The target is a cupin domain-containing protein from Gammaproteobacteria, annotated as an (S)-ureidoglycine aminohydrolase: MKLVETQDVNAYEPPAHFGVSCVKIQGEETGLTKFWQGLSTFEADGGADWQYGAGTFGAETEKTYFVVEGEITVENEAGEQFVAGPQASISMLPNEKRKMWVSGGSKAVVLVTITAPNA

The starting design is a 93-residue minibinder: GTLTRKEKNALYKVLEESIEQALAQGKSEAGIAFIKEAQFIVYQASMNKIPIALEDAEAILEGVEEVMNGDLDEETQEEVEDLLEEVKEREEQ

The predicted pose of the binder on its target:
């Protein structure tokens, strides 16, 4: 088992994301082979543009957001919007094209869990 | 020079949209594979903070235009053209 503190882990810059700082807190470097976790700290105007449409890279992953602080909105391709505040969790299934943005007027902190490639 | 984070995001978006349109339109397997490989390269470069050269971005975008052969929707085509223009201008600086 591995304990990590967020100040001691690697930052990454996920594509299609803006106004956010991301760190990878658990994954291959901590011995996990089936999924990894990131912690995303979004500025009040931060978000992620459309991603994970069918056939694209990463589209077969399973992903969740768990909101630690603030409020986000996730929109799917059908135009459905899901507003999530602290303690809320959203599942994103394979081939569900979606985007998200901070919607609470202040920063948001989100725990991301996502399946690893070849999981 | 190399792409900025904003330019990598724009390139990734164009690749996402182009793959979806190429699949829906039944473009060749080789053409779709080119666009998918390009998206993977941009994903890995973003995740690992690896630079992408301006000339490589230009080659990717020109390859997308060749695969799609004028069949991108108006919004995606405009995004490709805007990013290509930006990349070419920066190469000459």
């Amino acid at each position: 088992m591995k304990l990590v503190e967020t100040q001691d882990v690697n930052a990454y810059e996920p594509p299609a994301h803006f106004g956010v700082s991301c760190v990878k807190i658990q994954g291959e470097e901590t011995g996990l082979t089936k999924f990894w976790q990131g912690l995303s700290t979004f500025e009040a105007d931060g978000g992620a543009d459309w991603q994970y449409g069918a056939g694209t890279f990463g589209a077969e992953t399973e992903k969740t957001y768990f909101v630690v602080e603030g409020e986000i909105t996730v929109e799917n391709e059908a135009g459905e919007q899901f507003v999530a505040g602290p303690q809320a969790s959203i599942s994103m299934l394979p081939n569900e094209k979606r985007k998200m943005w901070v919607s609470g007027g202040s920063k948001a902190v989100v725990l991301v869990t996502i399946t690893a490639p070849n999981a | 020079g190399t792409l900025t984070r904003k330019e990598k995001n724009a390139l990734y978006k164009v690749l996402e949209e182009s793959i979806e349109q190429a699949l829906a339109q039944g473009k060749s397997e080789a053409g779709i594979a080119f666009i998918k490989e390009a998206q993977f390269i941009v994903y890995q470069a973003s995740m690992n903070k690896i630079p992408i050269a301006l000339e490589d971005a230009e080659a990717i975008l020109e390859g997308v235009e060749e695969v799609m052969n004028g069949d991108l929707d108006e919004e995606t085509q405009e995004e490709v053209e805007d990013l290509l223009e930006e990349v070419k201008e920066r190469e000459e600086q």

The site is mostly loops, including the target's A11 to H17 and a stretch from D49 to F57. Binder helix 1 reaches across both segments, while helix 2 lies against target P15 and F57. The structures and the effects on binding are all computed predictions, and none has been measured experimentally. Each mutant is built on the running best and compared with it.

Q: What do I19H in helix 1 and Q39Y in helix 2 do together?

A: The modelled interaction stays about the same, so neither swap is kept. Binder H19 trades packing against target T56 for a hydrogen bond to the G55 backbone. Binder Y39 still rests on target F57 but loses glutamine's bond to that residue's backbone. Gains and losses may cancel.

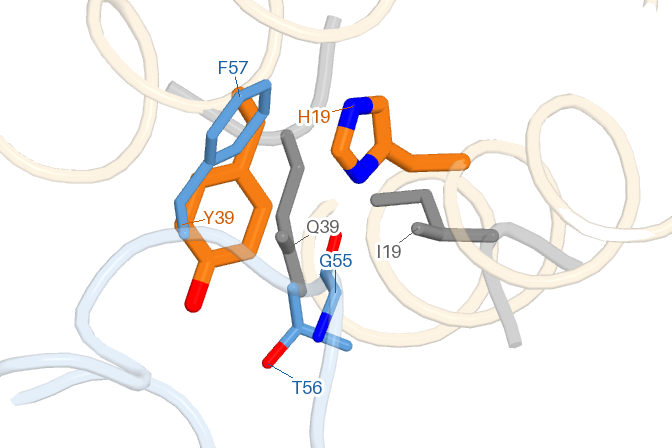
Q39Y and I19H near target G55, T56 and F57, with old side chains gray, new ones orange and target residues blue. The close-ups each come from a single predicted structure, whose polar contacts are dashed; the text counts only contacts that most of the models share.

Q: How does R5P, early in helix 1, fare?

A: It is predicted to destabilize the complex and is dropped. Binder R5 lies against target E13, whereas the proline cannot be placed reliably. Losing that contact or disturbing the helix could be responsible.

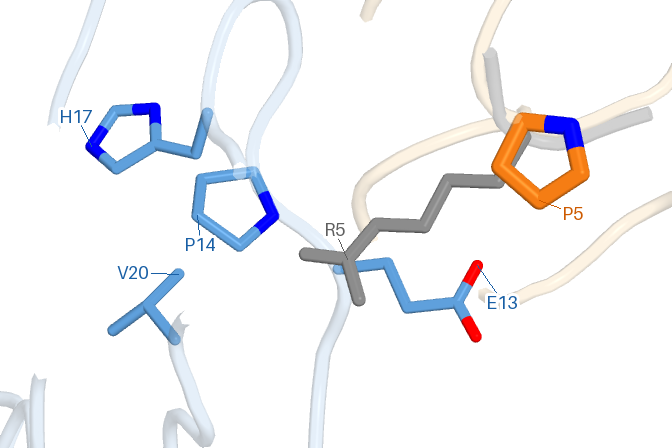
R5P beside target E13, P14, H17 and V20.

Q: What about N9Q in helix 1?

A: The modelled interaction gets weaker, and binder N9 stays. Its amide hydrogen-bonds to the backbone of target A16 and H17. Glutamine's position is uncertain, but its extra carbon may carry the same amide past the distance those bonds need.

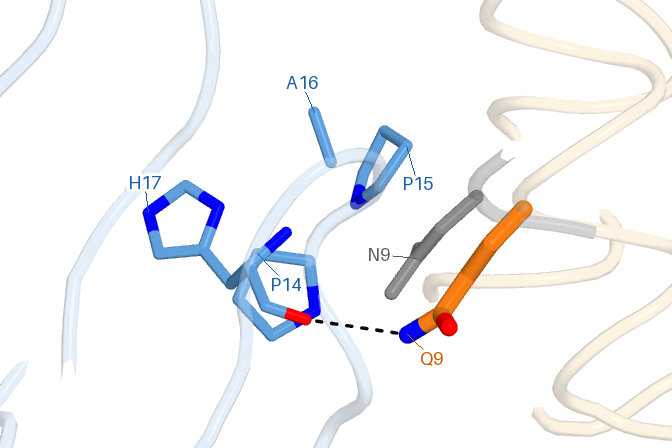
N9Q beside target P14 through H17.

Q: What follows from Q39L in helix 2?

A: Predicted stability hardly moves, and the starting design remains the running best. Leucine cannot make glutamine's side-chain hydrogen bond to the target F57 backbone and settles against target T56 instead, which may compensate.

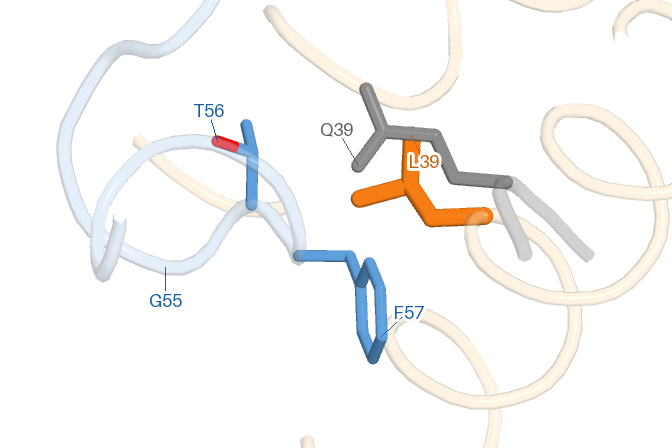
Q39L near target G55, T56 and F57.

Q: How does the complex respond to F40K in helix 2?

A: The modelled interaction gets much stronger, making this mutant the running best. Lysine lies against target F57 as phenylalanine did, and binder Y12 gains packing and a hydrogen bond with target Q51. Lysine's carbon chain may supply enough nonpolar contact while its charge suits a target that is acidic overall.

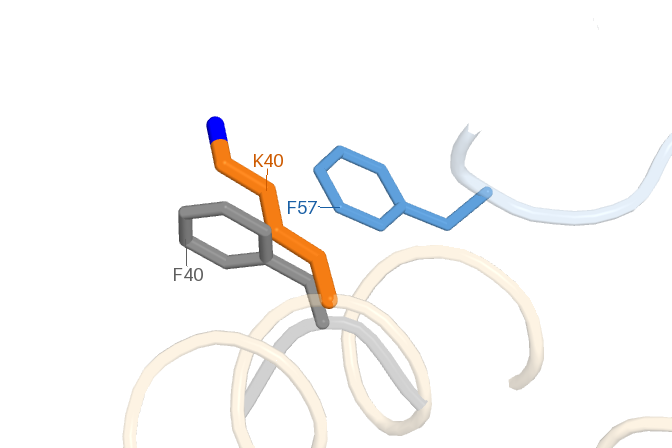
F40K beside target F57.

Q: What does K49D, in the loop after helix 2, do?

A: This swap is predicted to destabilize the complex and is set aside. Binder K49 leans on target E13, while aspartate finds no lasting partner. A short, negative side chain is probably a poor neighbour for that glutamate.

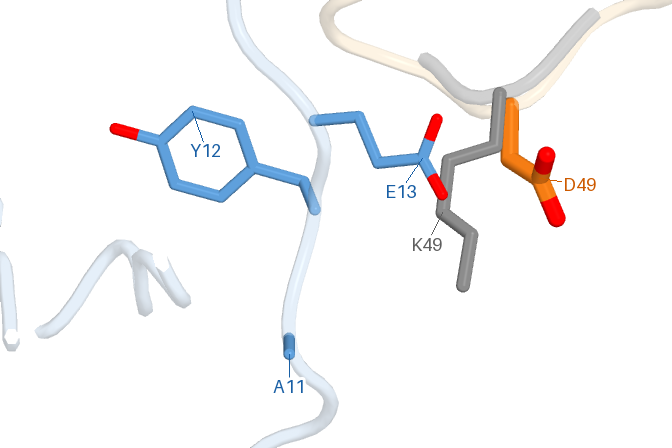
K49D near target A11, Y12 and E13.

Q: How does Q39D in helix 2 fare?

A: It is predicted to stabilize the complex greatly and joins F40K in the running best. Aspartate keeps the hydrogen bond to the target F57 backbone but gives up packing there. Binder Y43 gains packing and a hydrogen bond with target Y52, and binder K36 meets target G55, although binder E16 lets go of target Q51 through G53. The short carboxylate may accept the backbone bond well and let helix 2 sit closer.

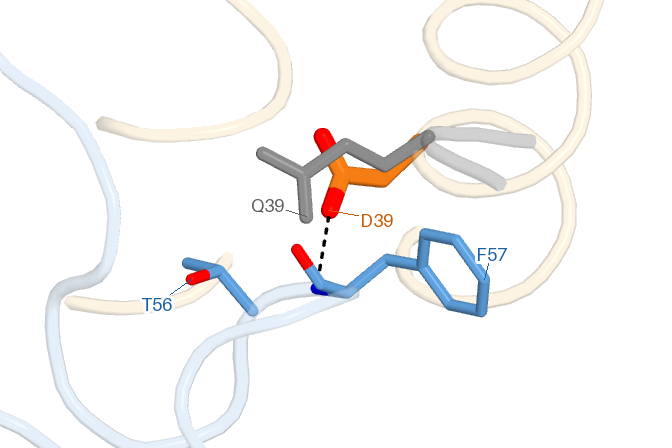
Q39D beside target T56 and F57.

Q: What happens with K8R in helix 1 plus K36Q in helix 2?

A: The modelled interaction is essentially unchanged, and the pair is not kept. Binder R8 forms a salt bridge with target E13, where lysine had no consistent contact. Binder Q36 replaces packing against target G55 with a hydrogen bond to its backbone. Such polar contacts may do little more than replace contacts with water.

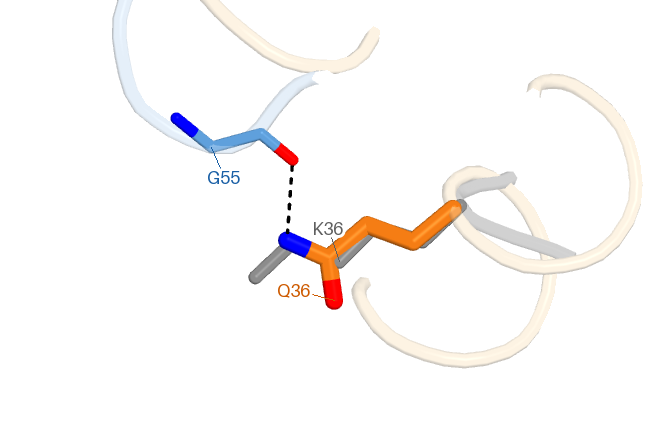
K36Q beside target G55.

Q: What about N9S in helix 1 with Y43E in helix 2?

A: A large destabilization is predicted, so both are dropped. Serine keeps the bond to the target A16 backbone but loses the one to H17. Binder E43 retains tyrosine's partners, target P15, Y52 and F57, yet puts a charge among those rings, which is probably costly. The share due to each swap is unknown.

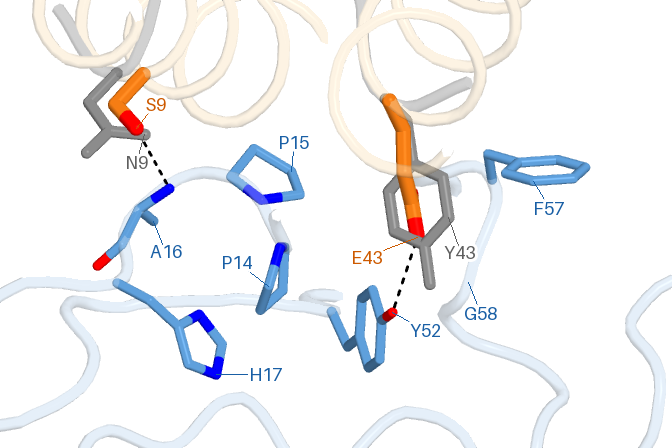
Y43E and N9S with target P15, A16, H17, Y52 and F57.

Q: How do N9E in helix 1 and K40P in helix 2 combine?

A: The modelled interaction gets weaker, and the running best stands. Binder E9 touches target P15 and bonds to the A16 backbone, but misses H17. Binder P40 still meets target F57, though proline within a helix tends to distort it. Either swap could account for the loss.

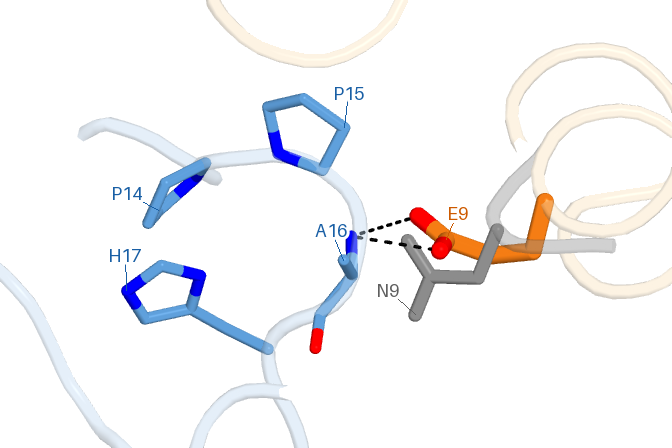
N9E beside target P14 through H17.

Q: What does K8R in helix 1 do alone?

A: Predicted stability stays level, so it is not adopted. Arginine again reaches target E13, which lysine did not steadily contact, and nothing else shifts. An added salt bridge need not improve a design.

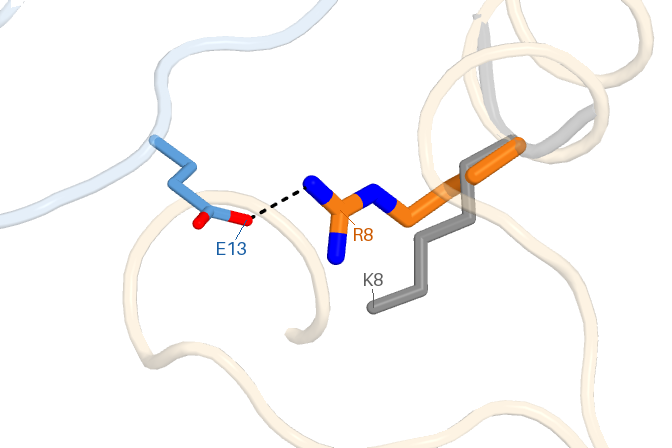
K8R beside target E13.

Q: What comes of E16H and I19N, both in helix 1?

A: The modelled interaction gets far weaker, and neither is kept. Binder E16 touched only target T56; histidine adds packing with target Q51 and K97 and bonds to the Y52 and G53 backbone. Binder N19 still touches target T56 but exchanges packing on G55 for a backbone bond. Meanwhile, binder Y12 loses its hydrogen bond to target Q51. That loss, histidine's bulk or the removal of isoleucine's nonpolar surface may outweigh the new contacts.

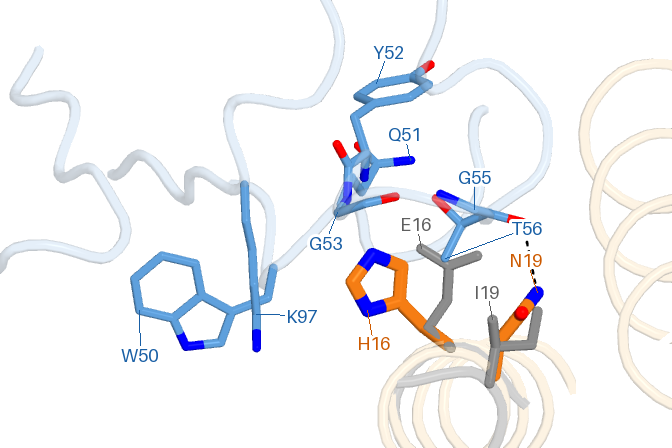
E16H and I19N with target Q51, Y52, G53, G55, T56 and K97.

Q: How does helix 2 take K36Q with K40V?

A: The pair is predicted to destabilize the complex and is discarded. Binder Q36 again bonds to the target G55 backbone, and valine keeps lysine's contact with target F57. Since K36Q made little difference alongside K8R, K40V is the likelier cause, perhaps through lost charge or valine's poor fit in helices.

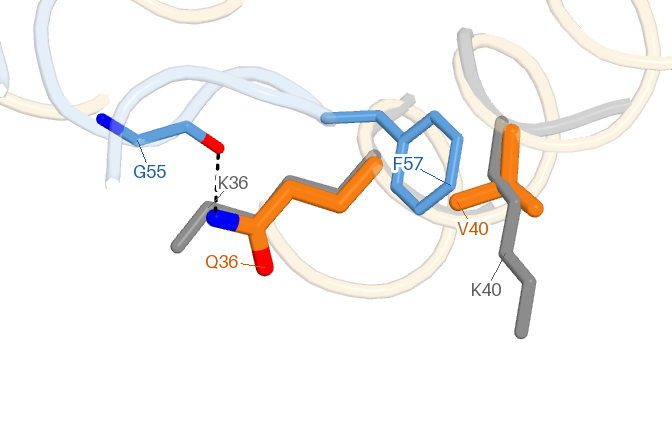
K36Q and K40V near target G55 and F57.

Q: What is the effect of D39H in helix 2?

A: The modelled interaction weakens, so binder D39 remains. Histidine preserves the bond to the target F57 backbone and adds packing on T56 and F57. The contacts do not explain the result; aspartate's size or charge may matter more.

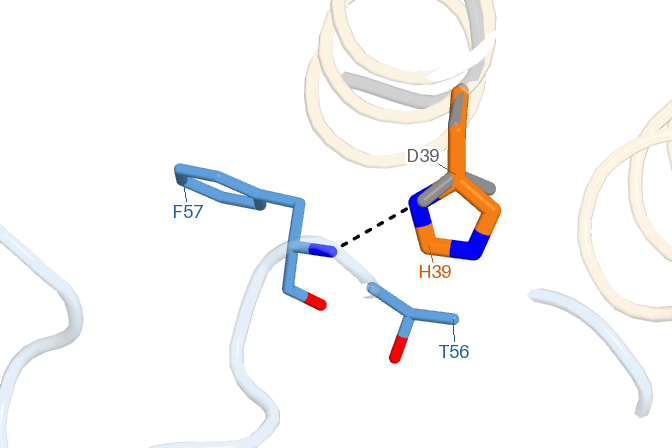
D39H beside target T56 and F57.

Q: What about N9Y in helix 1 with K40V in helix 2?

A: Together they are predicted to destabilize the complex, leaving the running best in place. Binder Y9 touches target A16 and hydrogen-bonds to target D49, but abandons asparagine's backbone bonds. Binder V40 stays against target F57. Both swaps are plausible contributors.

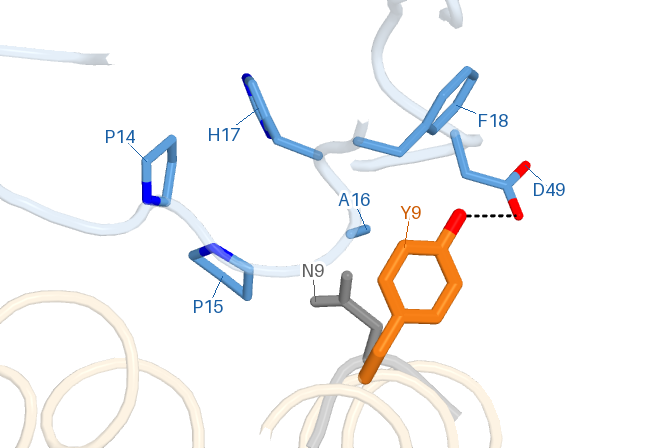
N9Y near target A16, H17 and D49.

Q: How does K8R fare when paired with E16Q, also in helix 1?

A: The modelled interaction gets stronger, and both swaps enter the running best. Binder R8 makes its salt bridge to target E13, and binder Q16 rests on target T56 as glutamate did. Because K8R alone changed little, the gain points to E16Q, at least in arginine's company. The contacts show no reason, but removing a charge without adding bulk may make this position easier to bury.

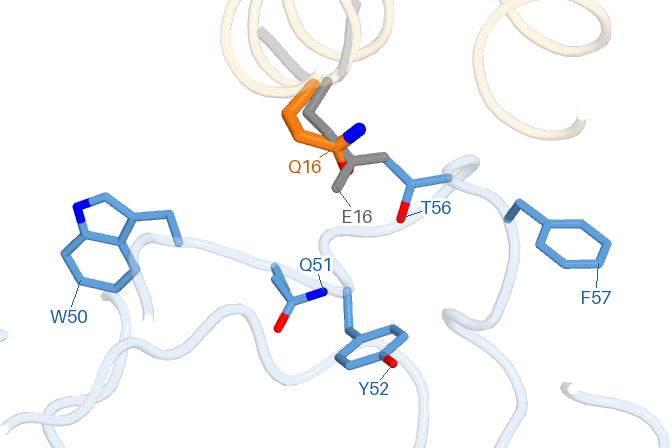
E16Q near target Q51, Y52 and T56.

Q: What does Y12F in binder helix 1 do?

A: It is predicted to destabilize the complex, so tyrosine stays. Phenylalanine retains the packing against target P15, A16 and Q51 but lacks the hydroxyl that bonds to Q51. That hydrogen bond is the likely difference.

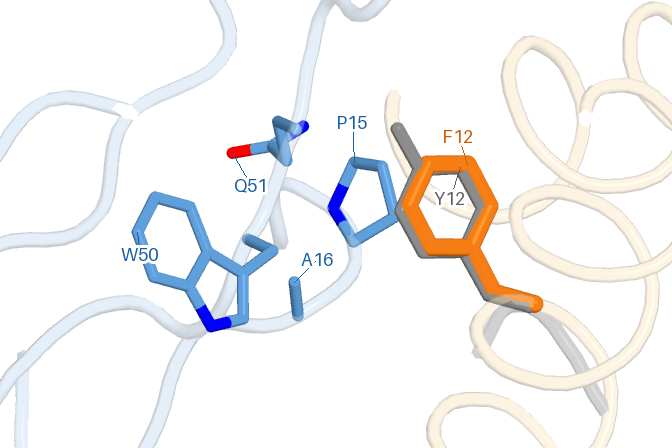
Binder Y12F beside target P15, A16, W50 and Q51.

The best design overall carries K8R, E16Q, Q39D and F40K. Its interface is modelled with confidence, and its predicted interaction is far stronger than the starting design's.

Its sequence is: GTLTRKERNALYKVLQESIEQALAQGKSEAGIAFIKEADKIVYQASMNKIPIALEDAEAILEGVEEVMNGDLDEETQEEVEDLLEEVKEREEQ

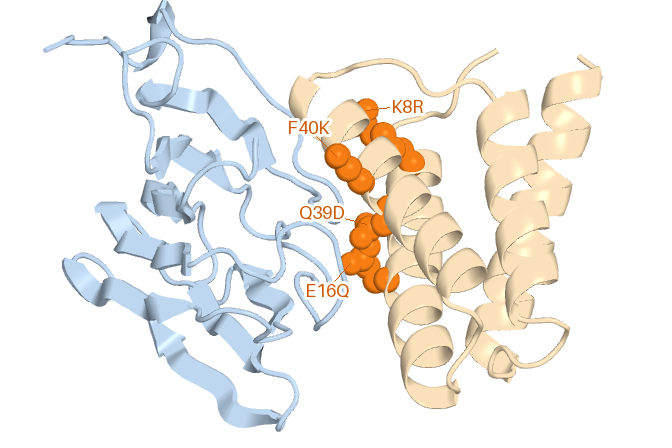
The final complex, with the target pale blue, the binder pale orange and side chains that differ from the start as orange spheres.

On binder helix 1, the predictions favor R5 against target E13, asparagine at 9 to match the target A16 and H17 backbone, and tyrosine at 12 with its hydroxyl on target Q51. They prefer neutral glutamine at 16, which shares target T56 with binder I19. Arginine at 8 is tolerated but adds little alone.

On binder helix 2, the largest predicted gains come from aspartate at 39, bonded to the target F57 backbone, and lysine at 40, lying against the same residue. Binder Y43 fits among target P15, Y52 and F57, and binder M47, never varied, covers target Y12, P14, P15 and W36.

The predictions disfavor proline at binder position 5, aspartate at 49, a longer amide at 9, histidine at 39 and loss of the hydroxyl at 12. Paired swaps also cast doubt on glutamate at 43, valine or proline at 40, and histidine at 16 with asparagine at 19.